Mutations at the interface of a minibinder with an Oscillospiraceae sporulation protein

The binder covered a surface of strands and adjoining loops on its target, a sporulation protein from Oscillospiraceae, of which the sequence may represent one domain.

Target sequence: MGDKKRLARAGLEVMDRLDLPGELAAGVGRMELVGDRQFYMEQHRGVLRYSTEVIDIAAANMTVRITGRELQLLAMTDRELRISGTITAIELLT

Starting binder, 91 residues: SEEEREKAEREQIMVLKIAVVVLKLMKKYKAKGIVESWKLIAEENEEGKSVVNIEIKLKNGKIIKLEFIVEDVEDANEVEKVVKEEIEKYQ

Co-folded model of the target and the binder:
């Protein structure tokens, strides 16, 4: 049995996220901001500019500019990245 | 201190430099059908030193795990060379 009731509710939310697709608009992936302390992004095309105050991240048809203090990369894959620091602005530059 | 802050900033920048060269290399090896997936994690080791951990899963099933102590890296291209050599060891 395990967590059958929890899995059913979690399964519904997970299936919505795994339904592949409400978030797949035009090659631009999901972005998440956790307070002003962490930024997460899918479907990046790499980092174009970096400092501890500004990081520019390429995406399919825009540049995502993260502005703040003590910005640092926590994780990166070919699809995802995660940045920490004190974030004061996020700009979508088309 | 000011020296500690400047060191931390240089290391944060080095991590980003490493990530840029590794991403470029991984895209190349994925296009060649050699790499299946990879991840890069920036963290601190048990001594409190900044490290970059890179895990690479090859299409042939091998898994490569590498750790770089950031303060020992003088040029991000040194990391690229090591990663390339490790991948090619298993081809």
């Amino acid at each position: 049995m395990g967590d059958k009731k929890r899995l059913a509710r979690a399964g519904l939310e997970v299936m919505d996220r795994l339904d592949l697709p409400g978030e797949l608009a035009a090659g631009v992936g999901r972005m998440e901001l956790v307070g002003d302390r962490q930024f997460y992004m899918e479907q990046h095309r790499g980092v174009l500019r970096y400092s501890t105050e500004v990081i520019d991240i390429a995406a399919a048809n825009m540049t995502v500019r993260i502005t703040g203090r003590e910005l640092q990369l926590l994780a990166m894959t070919d699809r995802e990245l995660r940045i920490s620091g004190t974030i004061t602005a996020i700009e979508l530059l088309t | 201190s000011e020296e500690e802050r400047e060191k931390a900033e240089r290391e944060q920048i080095m991590v980003l430099k490493i990530a840029v060269v590794v991403l470029k290399l991984m895209k190349k090896y994925k296009a060649k059908g050699i790499v299946e997936s990879w991840k890069l994690i920036a963290e601190e080791n048990e001594e409190g030193k900044s490290v970059v951990n890179i895990e690479i899963k090859l299409k042939n099933g091998k898994i490569i795990k590498l750790e770089f102590i950031v303060e020992d890296v003088e040029d991000a291209n040194e990391v690229e060379k090591v990663v390339k050599e490790e991948i090619e060891k298993y081809q």

The binder's first helix lay across target Tyr50, Ile55, Leu73 and Met76, reaching loops around Thr52 and Arg45. Its first strand paired with the target backbone at Leu74 and Met76. All structures and changes in binding came from computation, not measurement. Each mutant was built from, and compared with, the best design so far, called the current lead.

1. Owing to the mutation of leucine 16 to glutamine, the modelled complex weakened greatly. Leu16, in the first helix, had packed against target Tyr50, Ile55 and Leu73. Glutamine hydrogen-bonded to the target backbone at Ser51 and Leu71 but lost Leu73, and binder Ile13 lost target Ser51. The new bonds apparently could not repay the cost of placing an amide in a hydrophobic site.

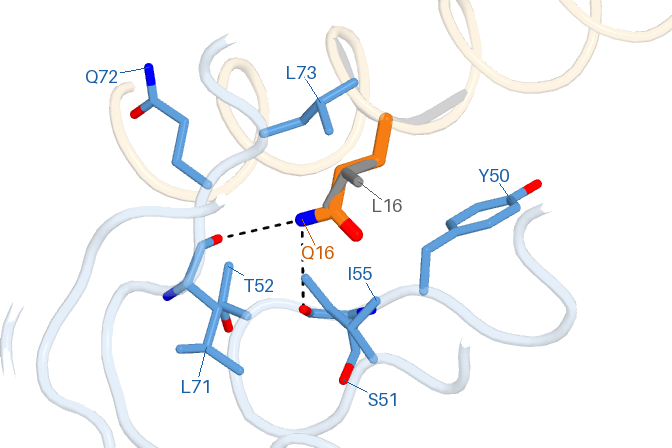
Leucine 16 (gray, superposed on the new pose) to glutamine (orange), with target residues including Tyr50, Ile55 and Leu73 in blue. In every panel, a dashed line is a polar contact in that particular model; the description keeps to bonds found in a majority of the models.

2. Against the target, the isoleucine 41 to valine mutant was predicted to perform on par with the current lead. The shorter strand residue only grazed target Leu74 and Ala75, whereas isoleucine had rested on Ala75. Binder Lys39 meanwhile gained contact with target Thr77. The extra methyl group seemed to matter little, and isoleucine was retained.

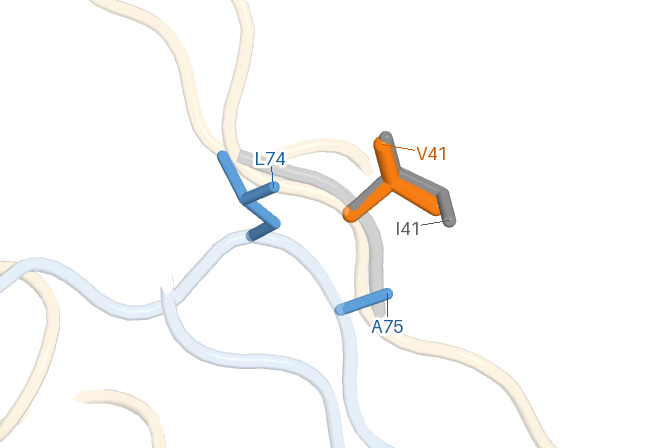
Isoleucine 41 to valine, beside target Leu74 and Ala75.

3. With glutamine 12 to phenylalanine, isoleucine 13 to lysine and leucine 23 to serine, affinity was estimated to be far lower than that of the current lead. Phe12 added target Glu70 to its contacts, but Lys13 lost target Ser51 and scarcely reached Tyr50, and Ser23 lost target His44. The binder shifted, separating its Leu16 from target Leu73. Poorer hydrophobic packing along the helix was a plausible cause.

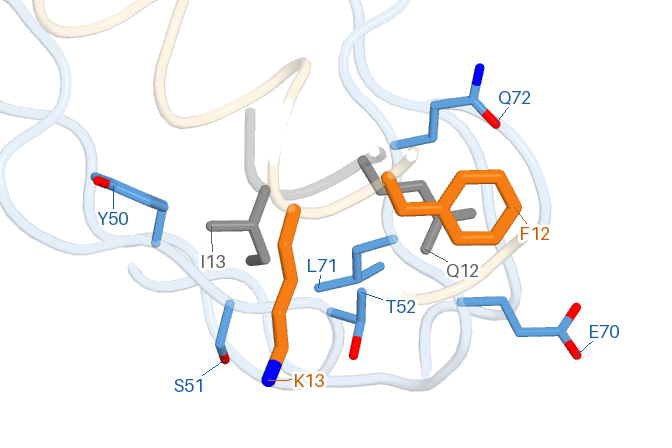
Glutamine 12 to phenylalanine and isoleucine 13 to lysine, near target Tyr50, Thr52, Glu70 and Gln72.

4. Leucine 23 to glutamine, valine 82 to lysine and valine 83 to alanine together gave what was likely a better binder than the current lead. Gln23 kept target Met76 but lost His44, while positions 82 and 83, in the second helix, had no persistent target contact before or after. The contacts did not explain the gain, and no single mutation could be credited. All three were carried forward.

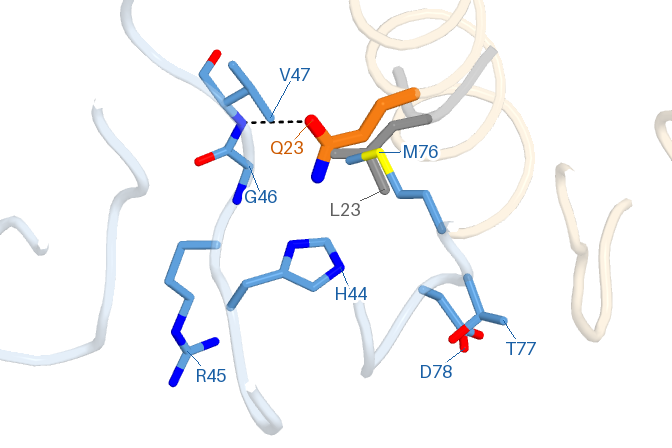
Leucine 23 to glutamine, near target His44 and Met76.

5. Probably, alanine 19 to arginine, tryptophan 38 to serine and leucine 40 to valine left the binder binding far less tightly. No reliable pose was found. Ala19 had lain just within reach of target Leu73 and Met76, Trp38 had covered target Met76, Thr77 and Asp78, and Leu40 had paired with the Met76 backbone. Crowding by a charged arginine or loss of the broad ring could have been responsible.

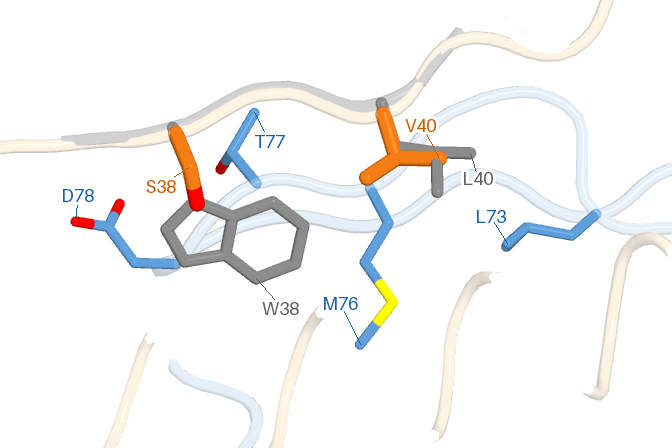
Tryptophan 38 to serine and leucine 40 to valine, overlaid on the earlier pose near target Met76, Thr77 and Asp78.

6. Judged against the current lead, the mutant with isoleucine 13 to valine, glutamine 23 to tryptophan and leucine 40 to proline had a far looser predicted hold. It could not be placed with confidence. Ile13 had touched target Ser51 and Thr52, and Gln23 target Met76. Proline lacks a backbone amide hydrogen and suits strands poorly, so it may have broken the pairing with Met76, although its effect was not isolated.

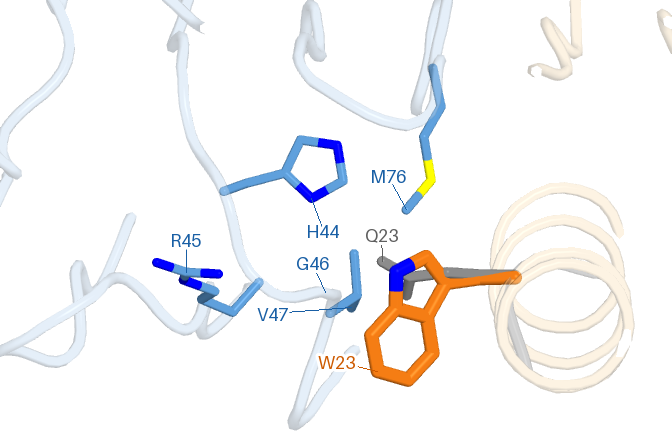
Glutamine 23 to tryptophan, overlaid on the earlier pose near target His44, Arg45 and Met76.

7. Owing to lysine 27 to arginine, glutamate 36 to aspartate and alanine 42 to isoleucine, the computed complex weakened. Arg27 kept the hydrogen bond to the target Arg45 backbone and added packing there, while position 36 remained marginal to target Asp78. Ile42 stayed paired with target Leu74 and reached Leu73, which binder Leu16 lost. The bulkier strand residue may have displaced a more useful helix contact.

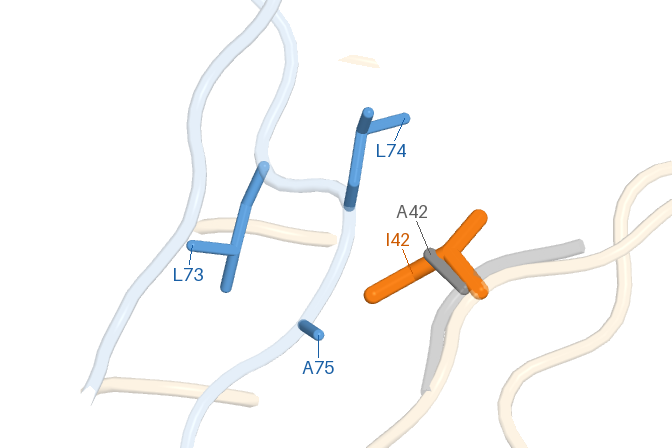
Alanine 42 to isoleucine, beside target Leu73 and Leu74.

8. Against the target, the lysine 39 to asparagine mutant was expected to perform worse than the current lead. Lys39 had packed on target Thr77, whereas asparagine met target Leu7, and binder Ile41 came away from target Ala75. The long lysine side chain may have helped to seat the strand.

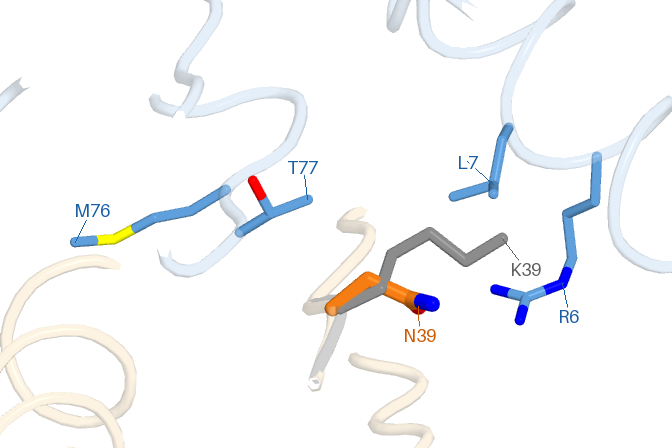
Lysine 39, superposed on the new pose, to asparagine, near target Leu7 and Thr77.

9. With isoleucine 13 to serine, lysine 17 to leucine and alanine 19 to valine, estimated affinity fell far below that of the current lead. The pose became uncertain. Ile13 had packed on target Ser51 and Thr52, and Lys17 on target Tyr50. Serine offered less packing surface, and branched valine may have crowded target Leu73 and Met76, but these effects could not be separated.

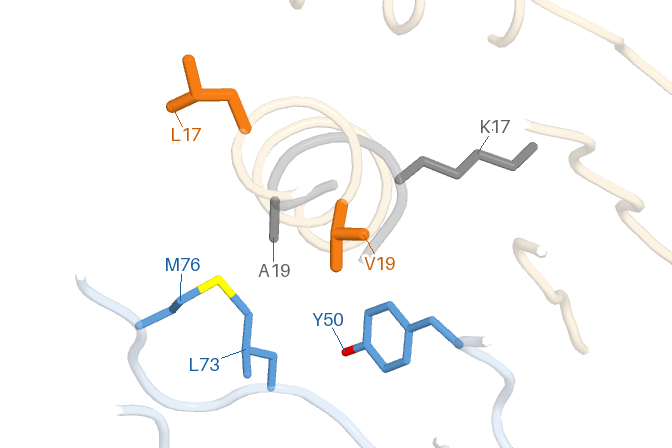
Alanine 19 to valine and lysine 17 to leucine, with target Tyr50, Leu73 and Met76.

10. Glutamine 12 to valine, glutamine 23 to asparagine and alanine 42 to glycine yielded what was likely a much poorer binder than the current lead. Val12 still touched target Thr52 and Gln72, and Asn23 target Met76. Gly42 kept its backbone bond to target Leu74 but lost the packing there. So small a change hardly explained the decline, though all three replacements tend to favor their local secondary structure less.

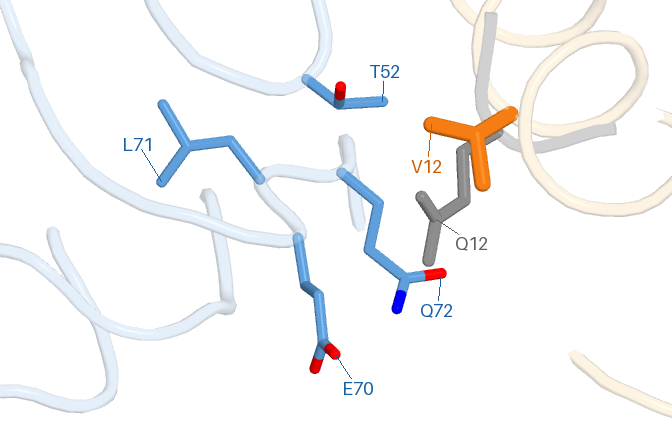
Glutamine 12 to valine, near target Thr52 and Gln72.

11. Probably, lysine 27 to glutamine left the binder binding just as tightly. The helix lysine had hydrogen-bonded to the target Arg45 backbone, whereas glutamine made no lasting contact. That bond therefore appeared dispensable, perhaps because water could replace it. The current lead kept lysine.

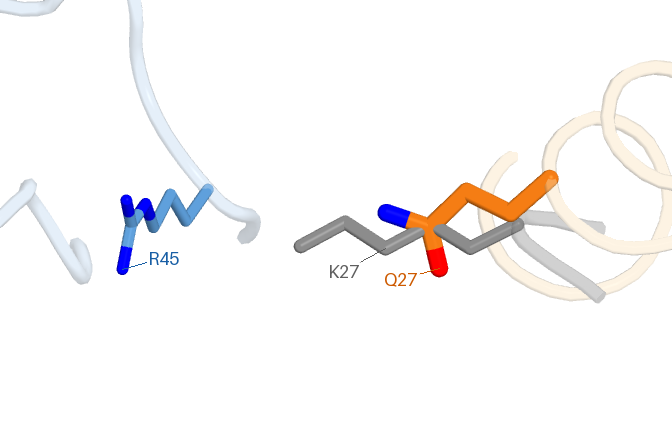
Lysine 27 to glutamine, near target Arg45.

12. Judged against the current lead, the predicted hold of the lysine 17 to phenylalanine mutant was looser. Both side chains packed on target Tyr50, but binder Ile13 lost target Ser51 in the mutant. The rigid ring may have seated the helix less well than the flexible lysine chain.

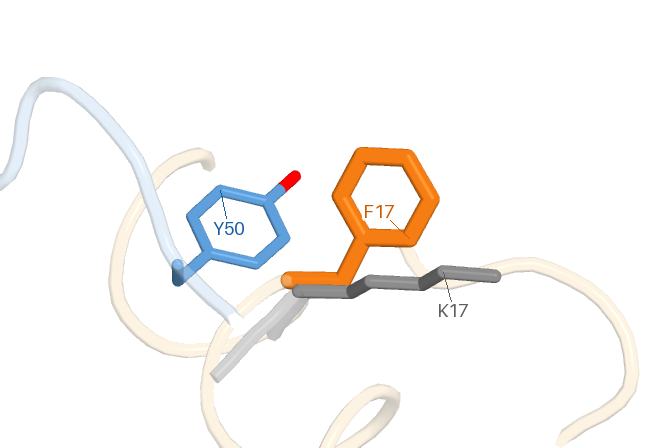
Lysine 17 to phenylalanine, beside target Tyr50.

13. Owing to valine 20 to aspartate, tryptophan 38 to threonine and lysine 39 to leucine, the modelled complex weakened sharply. Asp20 gained a hydrogen bond to target Tyr50 but lost Val47. Thr38 exchanged packing across target Met76, Thr77 and Asp78 for a backbone hydrogen bond to Asp78, and Leu39 only brushed Met76 and Thr77. Polar bonds again seemed poor substitutes for hydrophobic packing.

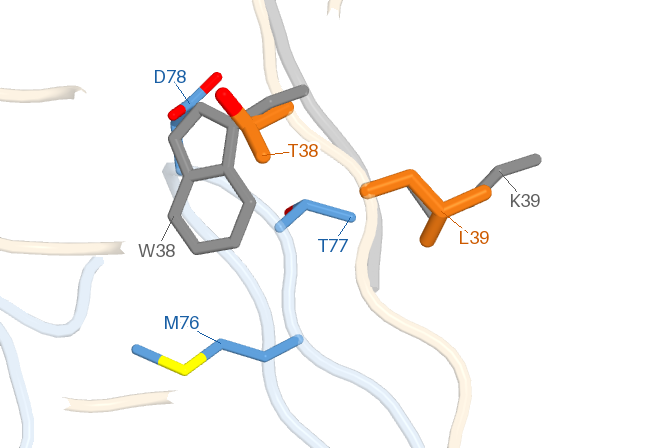
Tryptophan 38 to threonine and lysine 39 to leucine, beside target Met76, Thr77 and Asp78.

14. Against the target, the glutamine 23 to tyrosine mutant was predicted to perform better than the current lead. Glutamine had touched only target Met76. Tyrosine kept that contact, extended over target His44, Arg45 and Gly46, and hydrogen-bonded to the Arg45 backbone. A flat ring with a polar tip apparently suited this loop, adding a bond along with more packing. The mutation was carried forward.

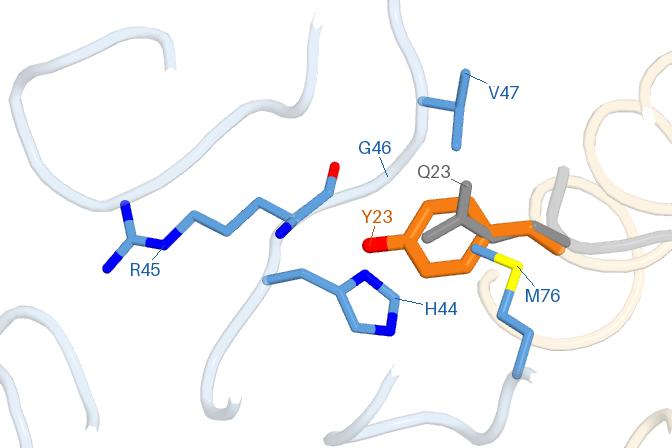
Glutamine 23 to tyrosine, with target His44, Arg45, Gly46 and Met76.

15. With glutamate 9 to threonine, lysine 30 to asparagine and tryptophan 38 to serine, affinity was estimated to be lower than that of the current lead. Thr9 removed a like charge near target Glu53 but nearly lost Thr52. Asn30 gave up the salt bridge to target Asp78, Ser38 barely reached target Met76, Thr77 and Asp78, and binder Tyr23 lost its bond to target Arg45. These losses presumably outweighed any relief of repulsion.

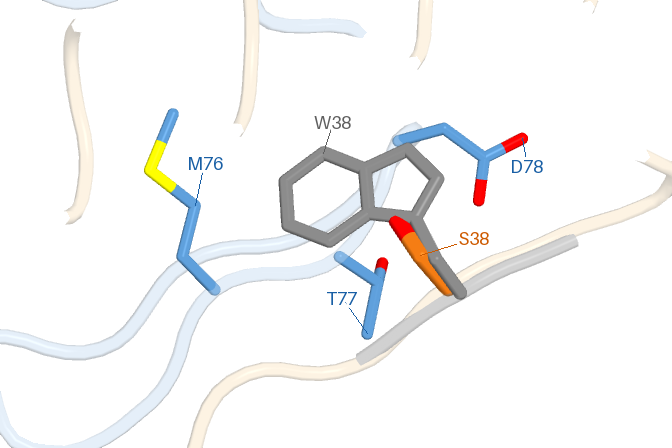
Tryptophan 38 to serine, near target Met76, Thr77 and Asp78.

16. Leucine 16 to arginine made what was likely a far poorer binder than the current lead. No dependable pose emerged. The site formed by target Tyr50, Ile55 and Leu73 seemed unable to accept a long, charged side chain, consistent with its poor tolerance of glutamine.

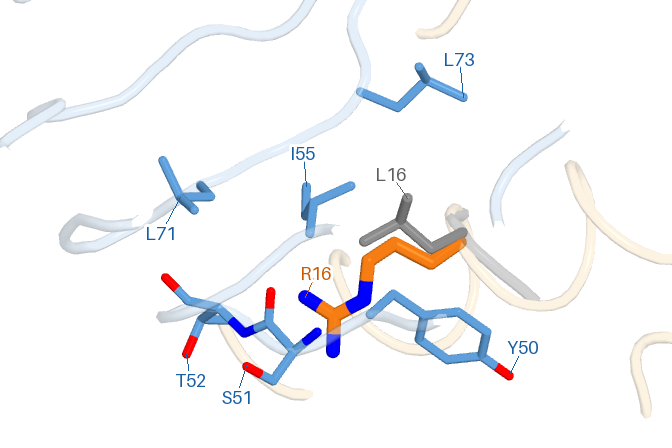
Leucine 16 to arginine, overlaid on the earlier pose near target Tyr50, Ile55 and Leu73.

17. Probably, glutamine 12 to tyrosine, valine 15 to threonine and alanine 19 to valine left the binder binding much less tightly. Its placement was unresolved. Gln12 had rested on target Gln72, while Val15 and Ala19 had skirted target Leu73. Every mutant that enlarged Ala19 lost a reliable pose, suggesting limited room, although each also carried other mutations.

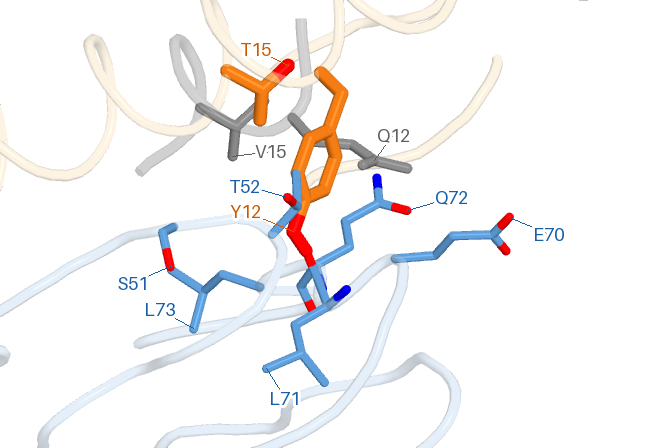
Glutamine 12 to tyrosine and valine 15 to threonine, overlaid on the earlier pose near target Gln72 and Leu73.

18. Judged against the current lead, the mutant with glutamate 9 to phenylalanine, lysine 17 to phenylalanine and alanine 42 to serine had a much looser computed hold. Phe9 stayed on target Thr52, and Ser42 kept both contacts with target Leu74. However, Phe17 lost target Tyr50, and binder Val20 lost target Val47. Phe17 had been unfavorable alone and probably contributed here.

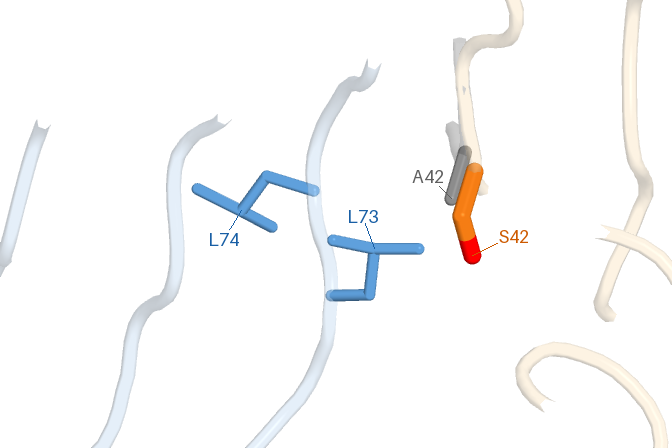
Alanine 42 to serine, beside target Leu73 and Leu74.

The best design overall was mutant 14, carrying Tyr23, Lys82 and Ala83. It was predicted to bind far better than the starting design, with a confidently modelled interface.

Final sequence: SEEEREKAEREQIMVLKIAVVVYKLMKKYKAKGIVESWKLIAEENEEGKSVVNIEIKLKNGKIIKLEFIVEDVEDANEVEKKAKEEIEKYQ

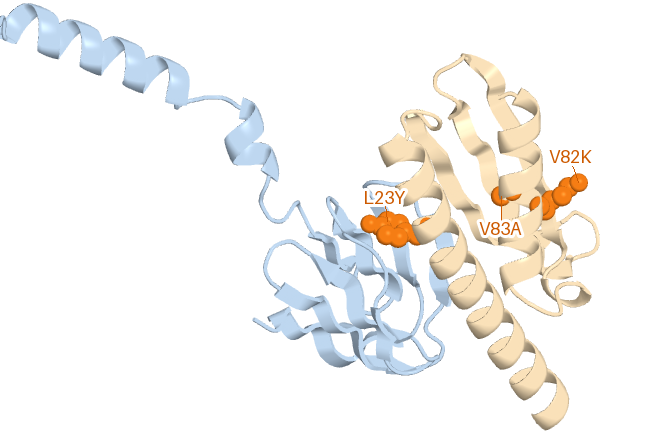
The final complex, with the target in pale blue, the binder in pale orange and side chains differing from the start as orange spheres.

The predictions favored a binder with hydrophobic Leu16 against target Tyr50, Ile55 and Leu73, Tyr23 bridging target Met76 and the His44 to Gly46 loop, and Leu40 and Ala42 pairing with the target strand. Single mutations also supported long, flexible lysines at binder positions 17 and 39, whereas positions 27 and 41 tolerated the modest changes tested alone. Combined mutations suggested, less securely, keeping Ile13 and Val20 around target Tyr50, small alanines at 19 and 42, the broad Trp38 ring over target Met76 to Asp78, and Lys30 opposite target Asp78. The predictions disfavored polar or charged residues at position 16, phenylalanine at 17, probably proline in the paired strand, and hydrogen bonds gained at the expense of hydrophobic packing.